The target was a DUF6471 domain-containing protein from Betaproteobacteria.

Target sequence: MVAVRRDWNIEARRLLKREMASAGVGYEELSAALLLQGLNLSPKVLANKVNRGTFTLAFFMQCMAILKVGQVRLA

Starting antibody Fv, numbered sequentially along each chain: VH: QVQLVQSGSELKKPGASVKVSCKASEYKSKLLYANWVKQAPGQGFEWMGWITSVFGDTTYAQGFTGRFVFSLDTSVSTAYLQISSLKAEDTATYYCANPTVKGEMYWGQGTTVTVSS VL: DVVMTQTPPSLPVNPGEPASISCRSSQSLLNQLGDTLLHWYLQKPGQSPQLLIYKASNRFSGVPDRFSGSGSGTDFTLKISWVEAEDVGVYFCSQNLHGQLTFGGGTKLEIK

Backbone model:
């Protein structure tokens, strides 16, 4: 286990960005998919939301569904 | 300003196929998604489903899961609706419609498909 | 699925009179960003739908001030403060929450 203090906002950011990179899905494509589902986020606003790392679990799960990620490793 | 321009109206016989196109004319944007909506003569609107460029994912509304195929060609910013084995009940105007980030919804001008023996 | 109930189905009105159209959803149309995903359209005879009001209360560009939208949650109203002959057509509400479009049954506005 890591002995140093962790910034959980950075961890959340890293996790979502990792799954986006693994799926090959950029902010333009993710923004379009979210827009279809009724979340009106431009690619720039979406990138800022992801980078802050303060998004809700519901938002994260919606992104995972779009990215076809059924399981996420936290360690 | 986004415009969605659809292909021309078609007259078809039962059993034939039709492919409706919907092209985005926005100068700076690719078409990354499309909704399809059916309006039978004198009726309201039925959502048929959508397609997105993310993995080519599609969602088909109940009642549209068989003879209806959405496709998307992002290189020419065009979405397609293909209907096979046409029936008289398929006579309708078909629209593509897309939300914007502001929460607006832009509609194509519609494509009327008439299925007649 | 979100069911949209629209009343009245027919609305005959004299020119210059106000008009009011109601739309009720089976569940809240508020998304996680605080937007209410309820929209109003007019379909004039022989034309495609044209947007009047988006996100419950925002007039689309070029729509006259006599059109206004109100409501939140599940109950929504489109008002025309003064009906003109050009307003004839079918009005309908729609919603796009949760990635599905559903529509009200429409209100046919006619001049008496």
């Amino acid at each position: 286990m890591v002995a140093v203090r962790r910034d959980w906002n950075i961890e959340a950011r890293r996790l979502l960005k990792r799954e986006m990179a693994s799926a090959g899905v950029g902010y333009e494509e993710l923004s379009a998919a979210l827009l279809l589902q009724g979340l009106n986020l431009s690619p720039k606003v979406l990138a800022n939301k992801v980078n802050r790392g303060t998004f809700t679990l519901a938002f994260f799960m919606q992104c995972m569904a779009i990215l076809k990620v059924g399981q996420v490793r936290l360690a | 300003q986004v415009q969605l321009v659809q292909s021309g109206s078609e007259l078809k016989k039962p059993g034939a196929s039709v492919k409706v196109s919907c092209k985005a004319s926005e100068y700076k944007s690719k078409l990354l998604y499309a909704n399809w909506v059916k309006q039978a003569p004198g009726q309201g609107f039925e959502w048929m489903g959508w397609i997105t460029s993310v993995f080519g994912d599609t969602t088909y509304a109940q009642g549209f899961t068989g003879r209806f195929v959405f496709s998307l060609d992002t290189s020419v910013s065009t979405a397609y609706l293909q209907i096979s084995s046409l029936k008289a009940e398929d006579t309708a105007t078909y629209y593509c419609a897309n939300p914007t980030v502001k929460g607006e919804m832009y509609w194509g001008q519609g494509t009327t498909v008439t299925v007649s023996s | 699925d979100v069911v949209m109930t629209q009343t009245p189905p027919s609305l005959p009105v004299n020119p210059g009179e106000p008009a009011s159209i109601s739309c009720r959803s089976s569940q809240s149309l508020l998304n996680q960003l605080g937007d209410t995903l309820l929209h109003w359209y007019l379909q004039k005879p022989g034309q495609s739908p044209q947007l009047l009001i988006y996100k419950a209360s925002n007039r689309f560009s070029g729509v006259p001030d006599r059109f206004s939208g109100s409501g939140s949650g599940t109950d929504f109203t489109l008002k025309i403060s003064w009906v003109e002959a050009e307003d004839v057509g079918v009005y309908f509400c729609s919603q796009n929450l949760h990635g599905q479009l559903t529509f009200g049954g429409g209100t046919k506005l006619e001049i008496k």

All structures and binding outcomes were computed, and none was measured.

## Variant 1

VH V101→N replaced a CDR-H3 valine that rested against target S42. The substitution was predicted to be neutral and was not retained. Asparagine only grazed target L35, N40 and S42, so its amide apparently found no useful partner.

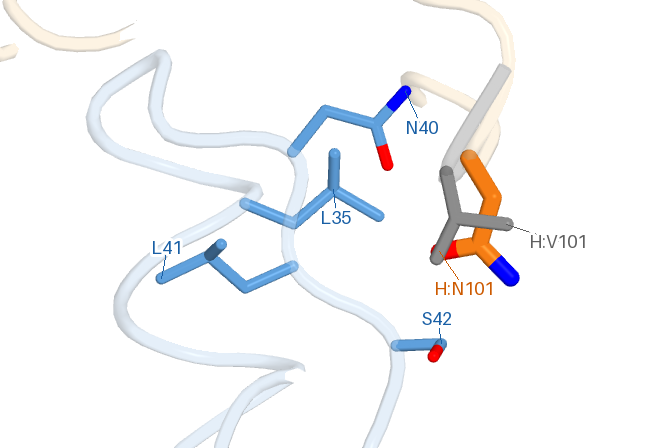
VH V101→N near target L35, N40, L41 and S42, with the old side chain in gray, the new one in orange and target residues in blue, as in all close-ups. Each close-up shows one of several predicted models, with close polar atoms joined by dashes; the text follows the consensus of the predictions, so the two can differ.

## Variant 2

VH V101→G/VL L37→F altered the same valine and a CDR-L1 leucine lying against target G38. The calculation disfavored the pair. No reliable complex emerged, so the effects of removing one side chain and enlarging the other could not be separated.

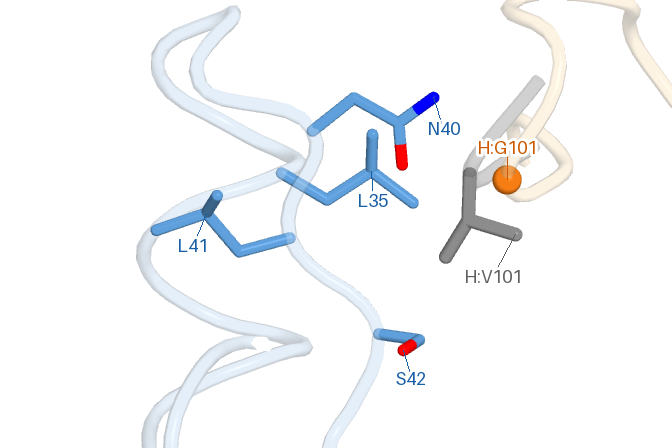
VH V101→G with target L35, N40, L41 and S42.

## Variant 3

VH V101→P again replaced the valine beside target S42. It was predicted to boost binding and became the incumbent. Proline kept that contact and reached target L35, perhaps because its ring stiffened the loop while presenting a compact nonpolar surface. VH V54 also met target V25 and VL L97 met target G38, although VL H98 lost its backbone hydrogen bond to target Q37 in this model.

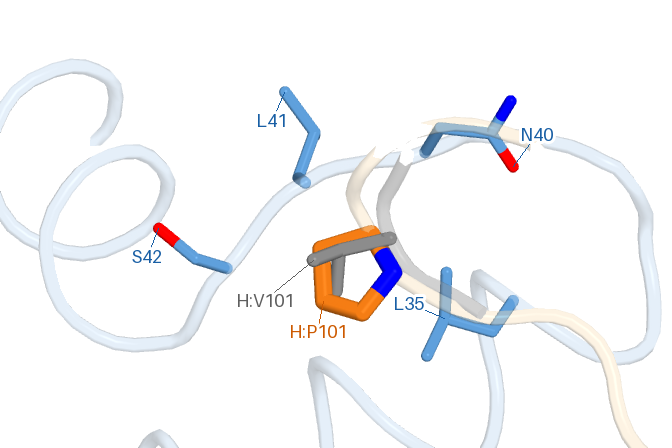
VH V101→P with target L35, N40, L41 and S42.

## Variant 4

VH F55→R exchanged a CDR-H2 ring that lay against target L67 and K68. The change was predicted to be deleterious. Arginine contacted target A23 instead, and a new contact between VH T52 and target L36 did not compensate. A positive charge probably suited the neighborhood of a leucine and a lysine less well than the ring had.

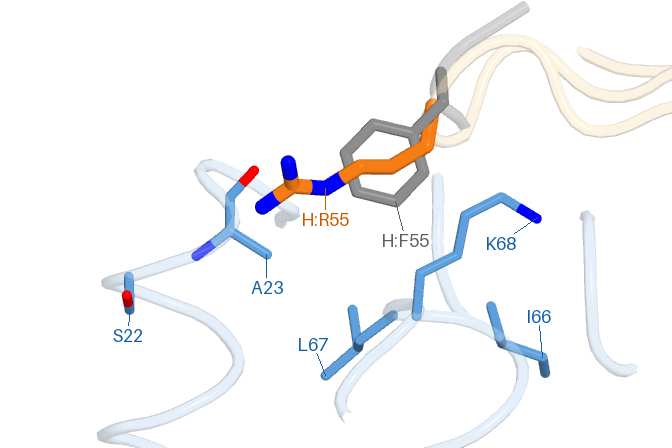
VH F55→R with target S22, A23, I66, L67 and K68.

## Variant 5

VH S29→F/W50→N combined a CDR-H1 position lacking stable target contact with a CDR-H2 tryptophan that touched target L36. Favored by the calculation, the pair was carried forward. VH F29 made no lasting contact either, while VH N50 still met target L36. That contact evidently did not require a large ring, but the contacts did not explain the gain.

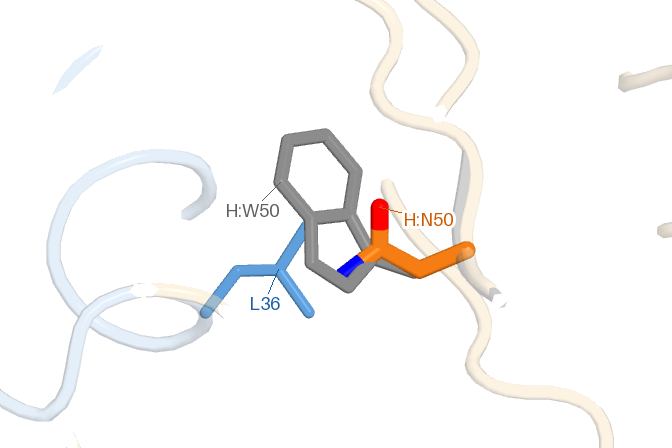
VH W50→N with target L36.

## Variant 6

VH F55→R was repeated in the new incumbent, where the phenylalanine still contacted target L67 and K68. It was again predicted to diminish binding. Arginine merely brushed target A23, L67 and K68, although VH P99 gained contact with target L36. The repeat supported the inference that a flexible cation was a poor replacement for the ring.

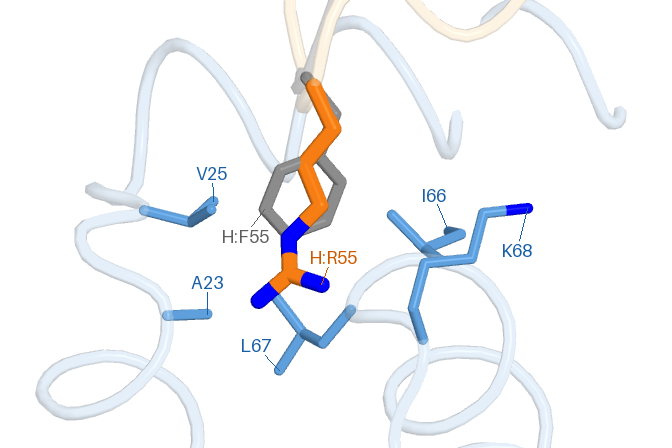
VH F55→R with target A23, V25, I66, L67 and K68.

## Variant 7

VH T100→S/VL K55→R changed two peripheral residues: the threonine lightly touched target L35 and N40, and the lysine skimmed target N40. Although conservative, the pair was disfavored by the calculation. Both replacements kept the same marginal contacts, leaving the decline unexplained.

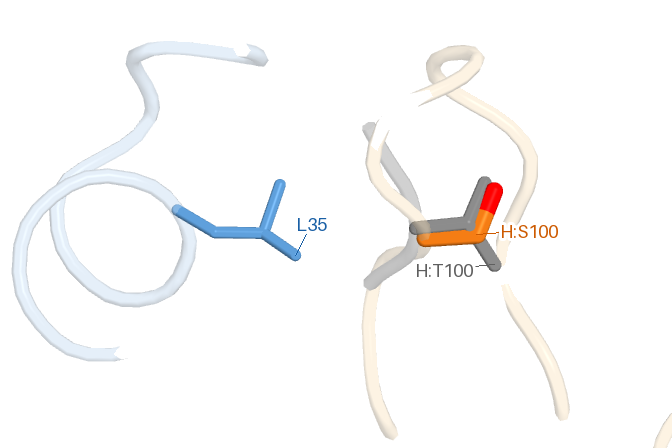
VH T100→S with target L35.

## Variant 8

VH P99→R/VL D35→F replaced a CDR-H3 proline seated against target L35 and a CDR-L1 aspartate at the fringe of target N40. The prediction was strongly deleterious, and the complex could not be modelled with confidence. A long, charged side chain may have fitted poorly against the leucine, but the VL substitution could also have been responsible.

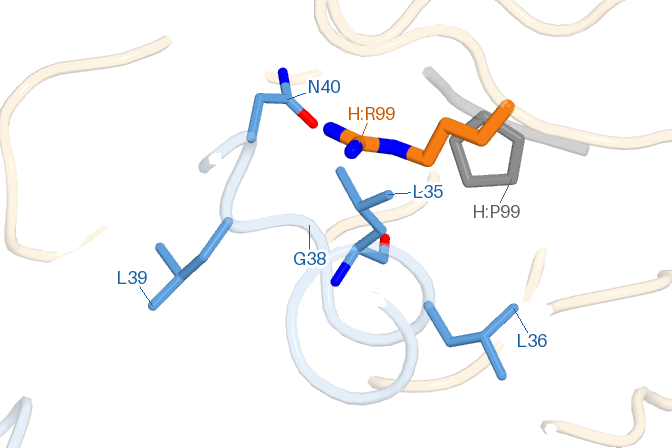
VH P99→R, laid onto the earlier design's pose, with target L35, L36, G38, L39 and N40.

## Variant 9

In VH L31→R/T52→A/D57→N, the leucine had no consistent target contact, the threonine grazed target A33 and L36, and the aspartate formed a salt bridge with target K68. The combination was predicted to be beneficial and became the incumbent.

VH R31 made no stable contact, but VH A52 settled against target A33. VH N57 lay against target I66 and hydrogen-bonded to its backbone. In addition, VH G56 formed a backbone hydrogen bond to target K68, VH V54 reached target I66, and VH P99 reached target L36. The salt bridge was lost, as were the contacts of VH F55 with target L67 and K68 and of VH L32 with target A32. A closer fit of CDR-H2 plausibly outweighed these losses, though no substitution was tested alone.

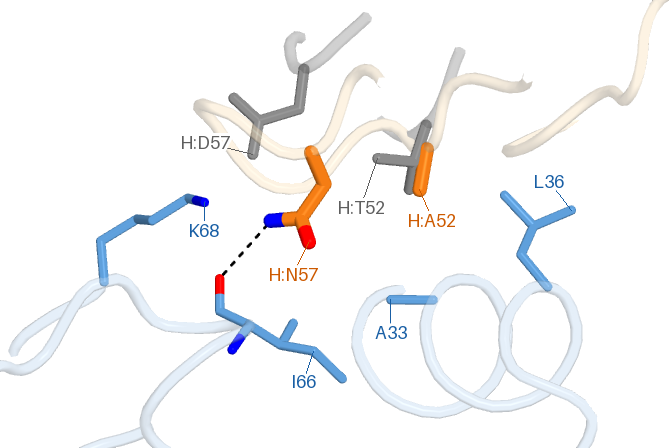
VH D57→N and T52→A with target A33, L36, I66 and K68.

## Variant 10

VH N57→S/VH G103→L/VL G99→A shortened the asparagine bonded to target I66 and replaced two glycines, one in VH near target N40 and one in VL near target L36, Q37 and G38. Predicted binding was greatly diminished, with no dependable pose. Serine may have been too short for the hydrogen bond, or the added side chains may have distorted the CDR3 loops.

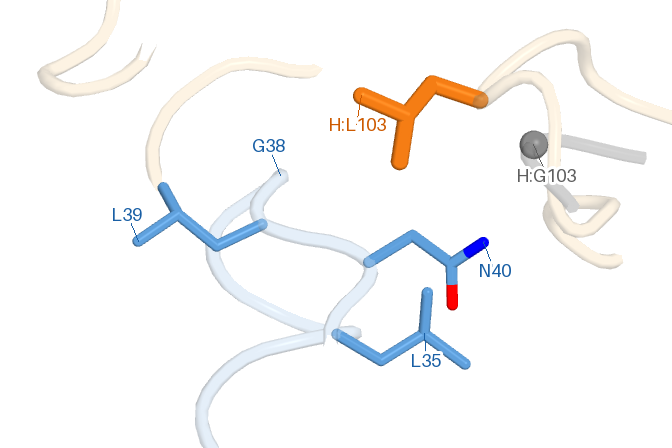
VH G103→L with target L35, G38, L39 and N40.

## Variant 11

VH S53→Y/VL H98→T changed a serine that skirted target E29 and a histidine whose backbone, in the incumbent, was again hydrogen-bonded to that of target Q37. The calculation strongly disfavored this variant.

Tyrosine found no stable partner, and threonine kept only a faint contact with target Q37. VH Y33, A52 and V54 lost their contacts with target L35, A33 and I66, respectively. VH R31 gained a salt bridge to target E28 and contact with target A32, and VH F55 met target V25. Together these changes suggested a shift that traded central packing for less useful peripheral contacts.

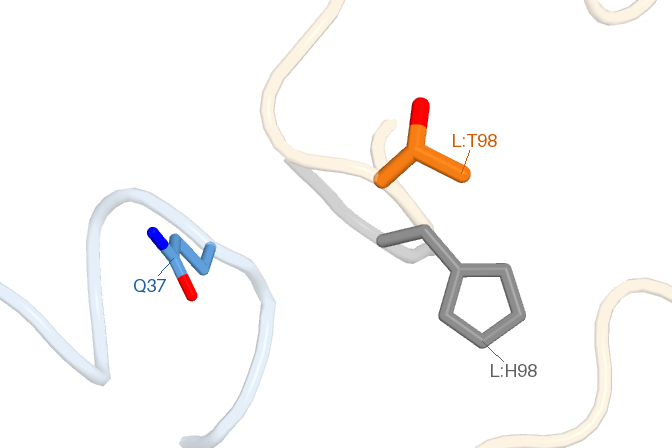
VL H98→T with target Q37.

## Variant 12

VH P101→I/VH G103→I/VL N96→F replaced the proline nestled against target L35, L41 and S42, the glycine near target N40, and an asparagine bordering target Q37 and G38. The set was predicted to be highly deleterious and gave no trustworthy pose. Crowding or loss of the proline's constraint were possible causes.

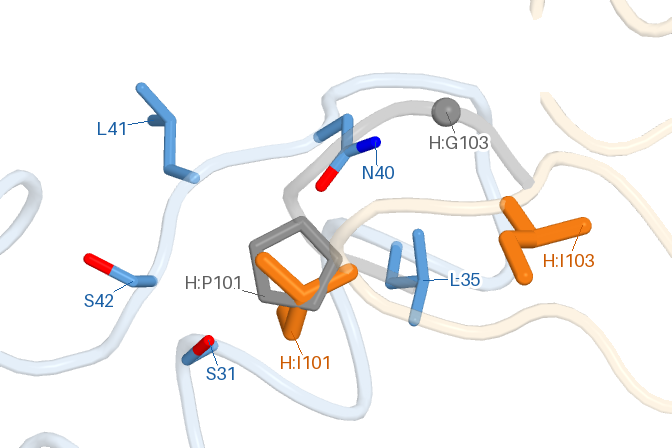
VH P101→I and G103→I with target S31, L35, N40, L41 and S42.

## Variant 13

VL Q32→Y replaced a CDR-L1 glutamine that contacted target L39 and hydrogen-bonded to target Q62. The predicted effect was neutral, and the incumbent stood. Tyrosine preserved both interactions and extended to target A58 and F59, while VL D35 gained a hydrogen bond to target N40. The site apparently had room for a ring, but the extra contacts brought no computed advantage.

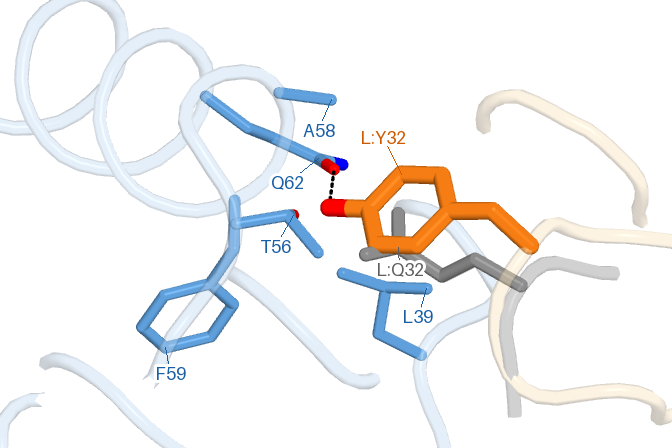
VL Q32→Y with target L39, T56, A58, F59 and Q62.

## Variant 14

VH L32→V/VH N35→Y/VL N96→T altered a leucine resting against target E28 and two asparagines, which lightly touched target L36 (from VH) and target Q37 and G38 (from VL). The combination was predicted to diminish binding.

Valine lost stable contact, presumably through its shorter reach, tyrosine pressed against target L36, and threonine only brushed target G38. Neither a salt bridge from VH R31 to target E28 nor a backbone hydrogen bond from VL G99 to target Q37 offset the decline, whose source was not isolated.

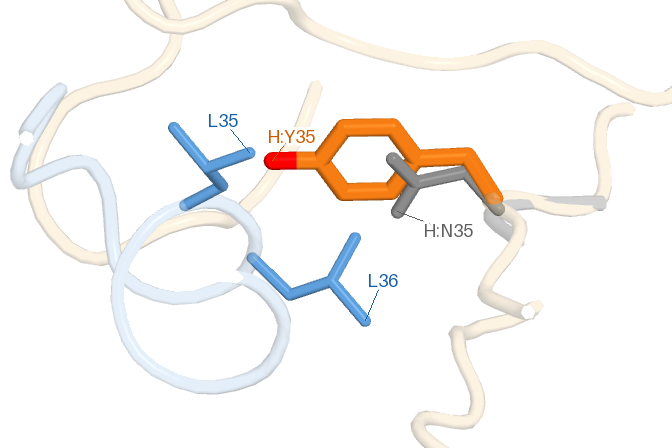
VH N35→Y with target L35 and L36.

## Variant 15

VH Y33→L/VH I51→L/VL G99→Q replaced a tyrosine spanning target A32, L35 and L36, an isoleucine marginally touching target L36, and the glycine near target L36, Q37 and G38. The variant was heavily disfavored by the calculation, and its placement was uncertain. Leucine may have covered the helix less well than the broad ring, or glutamine may have crowded the glycine site.

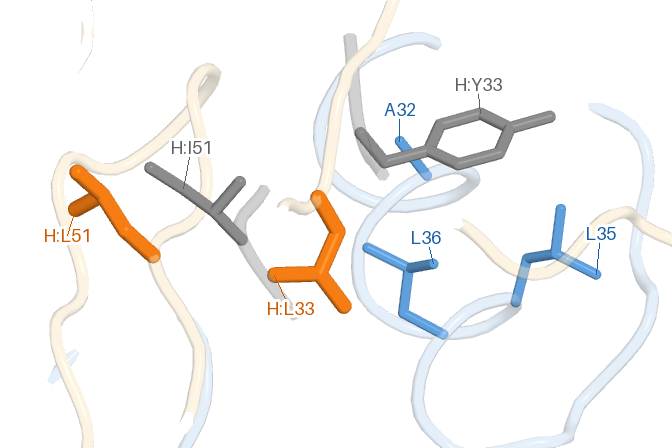
VH Y33→L and I51→L with target A32, L35 and L36.

## Final design and target preferences

The best design was variant 9, which carried VH S29→F/L31→R/W50→N/T52→A/D57→N/V101→P and an unchanged VL. Its interface was modelled with confidence, and it was predicted to bind far better than the starting antibody.

Final sequence: VH: QVQLVQSGSELKKPGASVKVSCKASEYKFKRLYANWVKQAPGQGFEWMGNIASVFGNTTYAQGFTGRFVFSLDTSVSTAYLQISSLKAEDTATYYCANPTPKGEMYWGQGTTVTVSS VL: DVVMTQTPPSLPVNPGEPASISCRSSQSLLNQLGDTLLHWYLQKPGQSPQLLIYKASNRFSGVPDRFSGSGSGTDFTLKISWVEAEDVGVYFCSQNLHGQLTFGGGTKLEIK

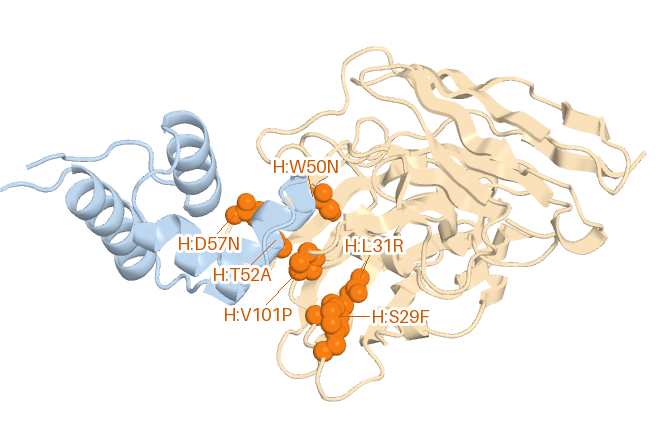
The final complex, with the target in pale blue, the binder in pale orange and side chains that differ from the start as orange spheres.

The predictions favored close, largely nonpolar coverage of the target helix bearing A32, A33, L35 and L36. This came from an aromatic ring at VH 33, small residues at VH 50 and 52, and prolines at VH 99 and 101, with VH L32 against target E28. Only the proline at VH 101 showed a benefit in isolation. Around target I66 and K68, the preferred design used nonpolar packing from VH V54 and backbone-directed hydrogen bonding from VH G56 and N57, without the original salt bridge.

Along the target's Q37 to L41 stretch, it retained hydrogen bonds from VL N31 and H98 to the target backbone, and leucines at VL 33 and 37. At VL 32, either glutamine or tyrosine could cover target L39 and bond to target Q62.

The predictions argued against arginine at VH 55. Less directly, because other substitutions accompanied them, they argued against side chains at glycines VH 103 and VL 99, bulky replacements for the CDR-H3 prolines, and loss of VH Y33. Added contacts or salt bridges did not by themselves mark a better predicted binder.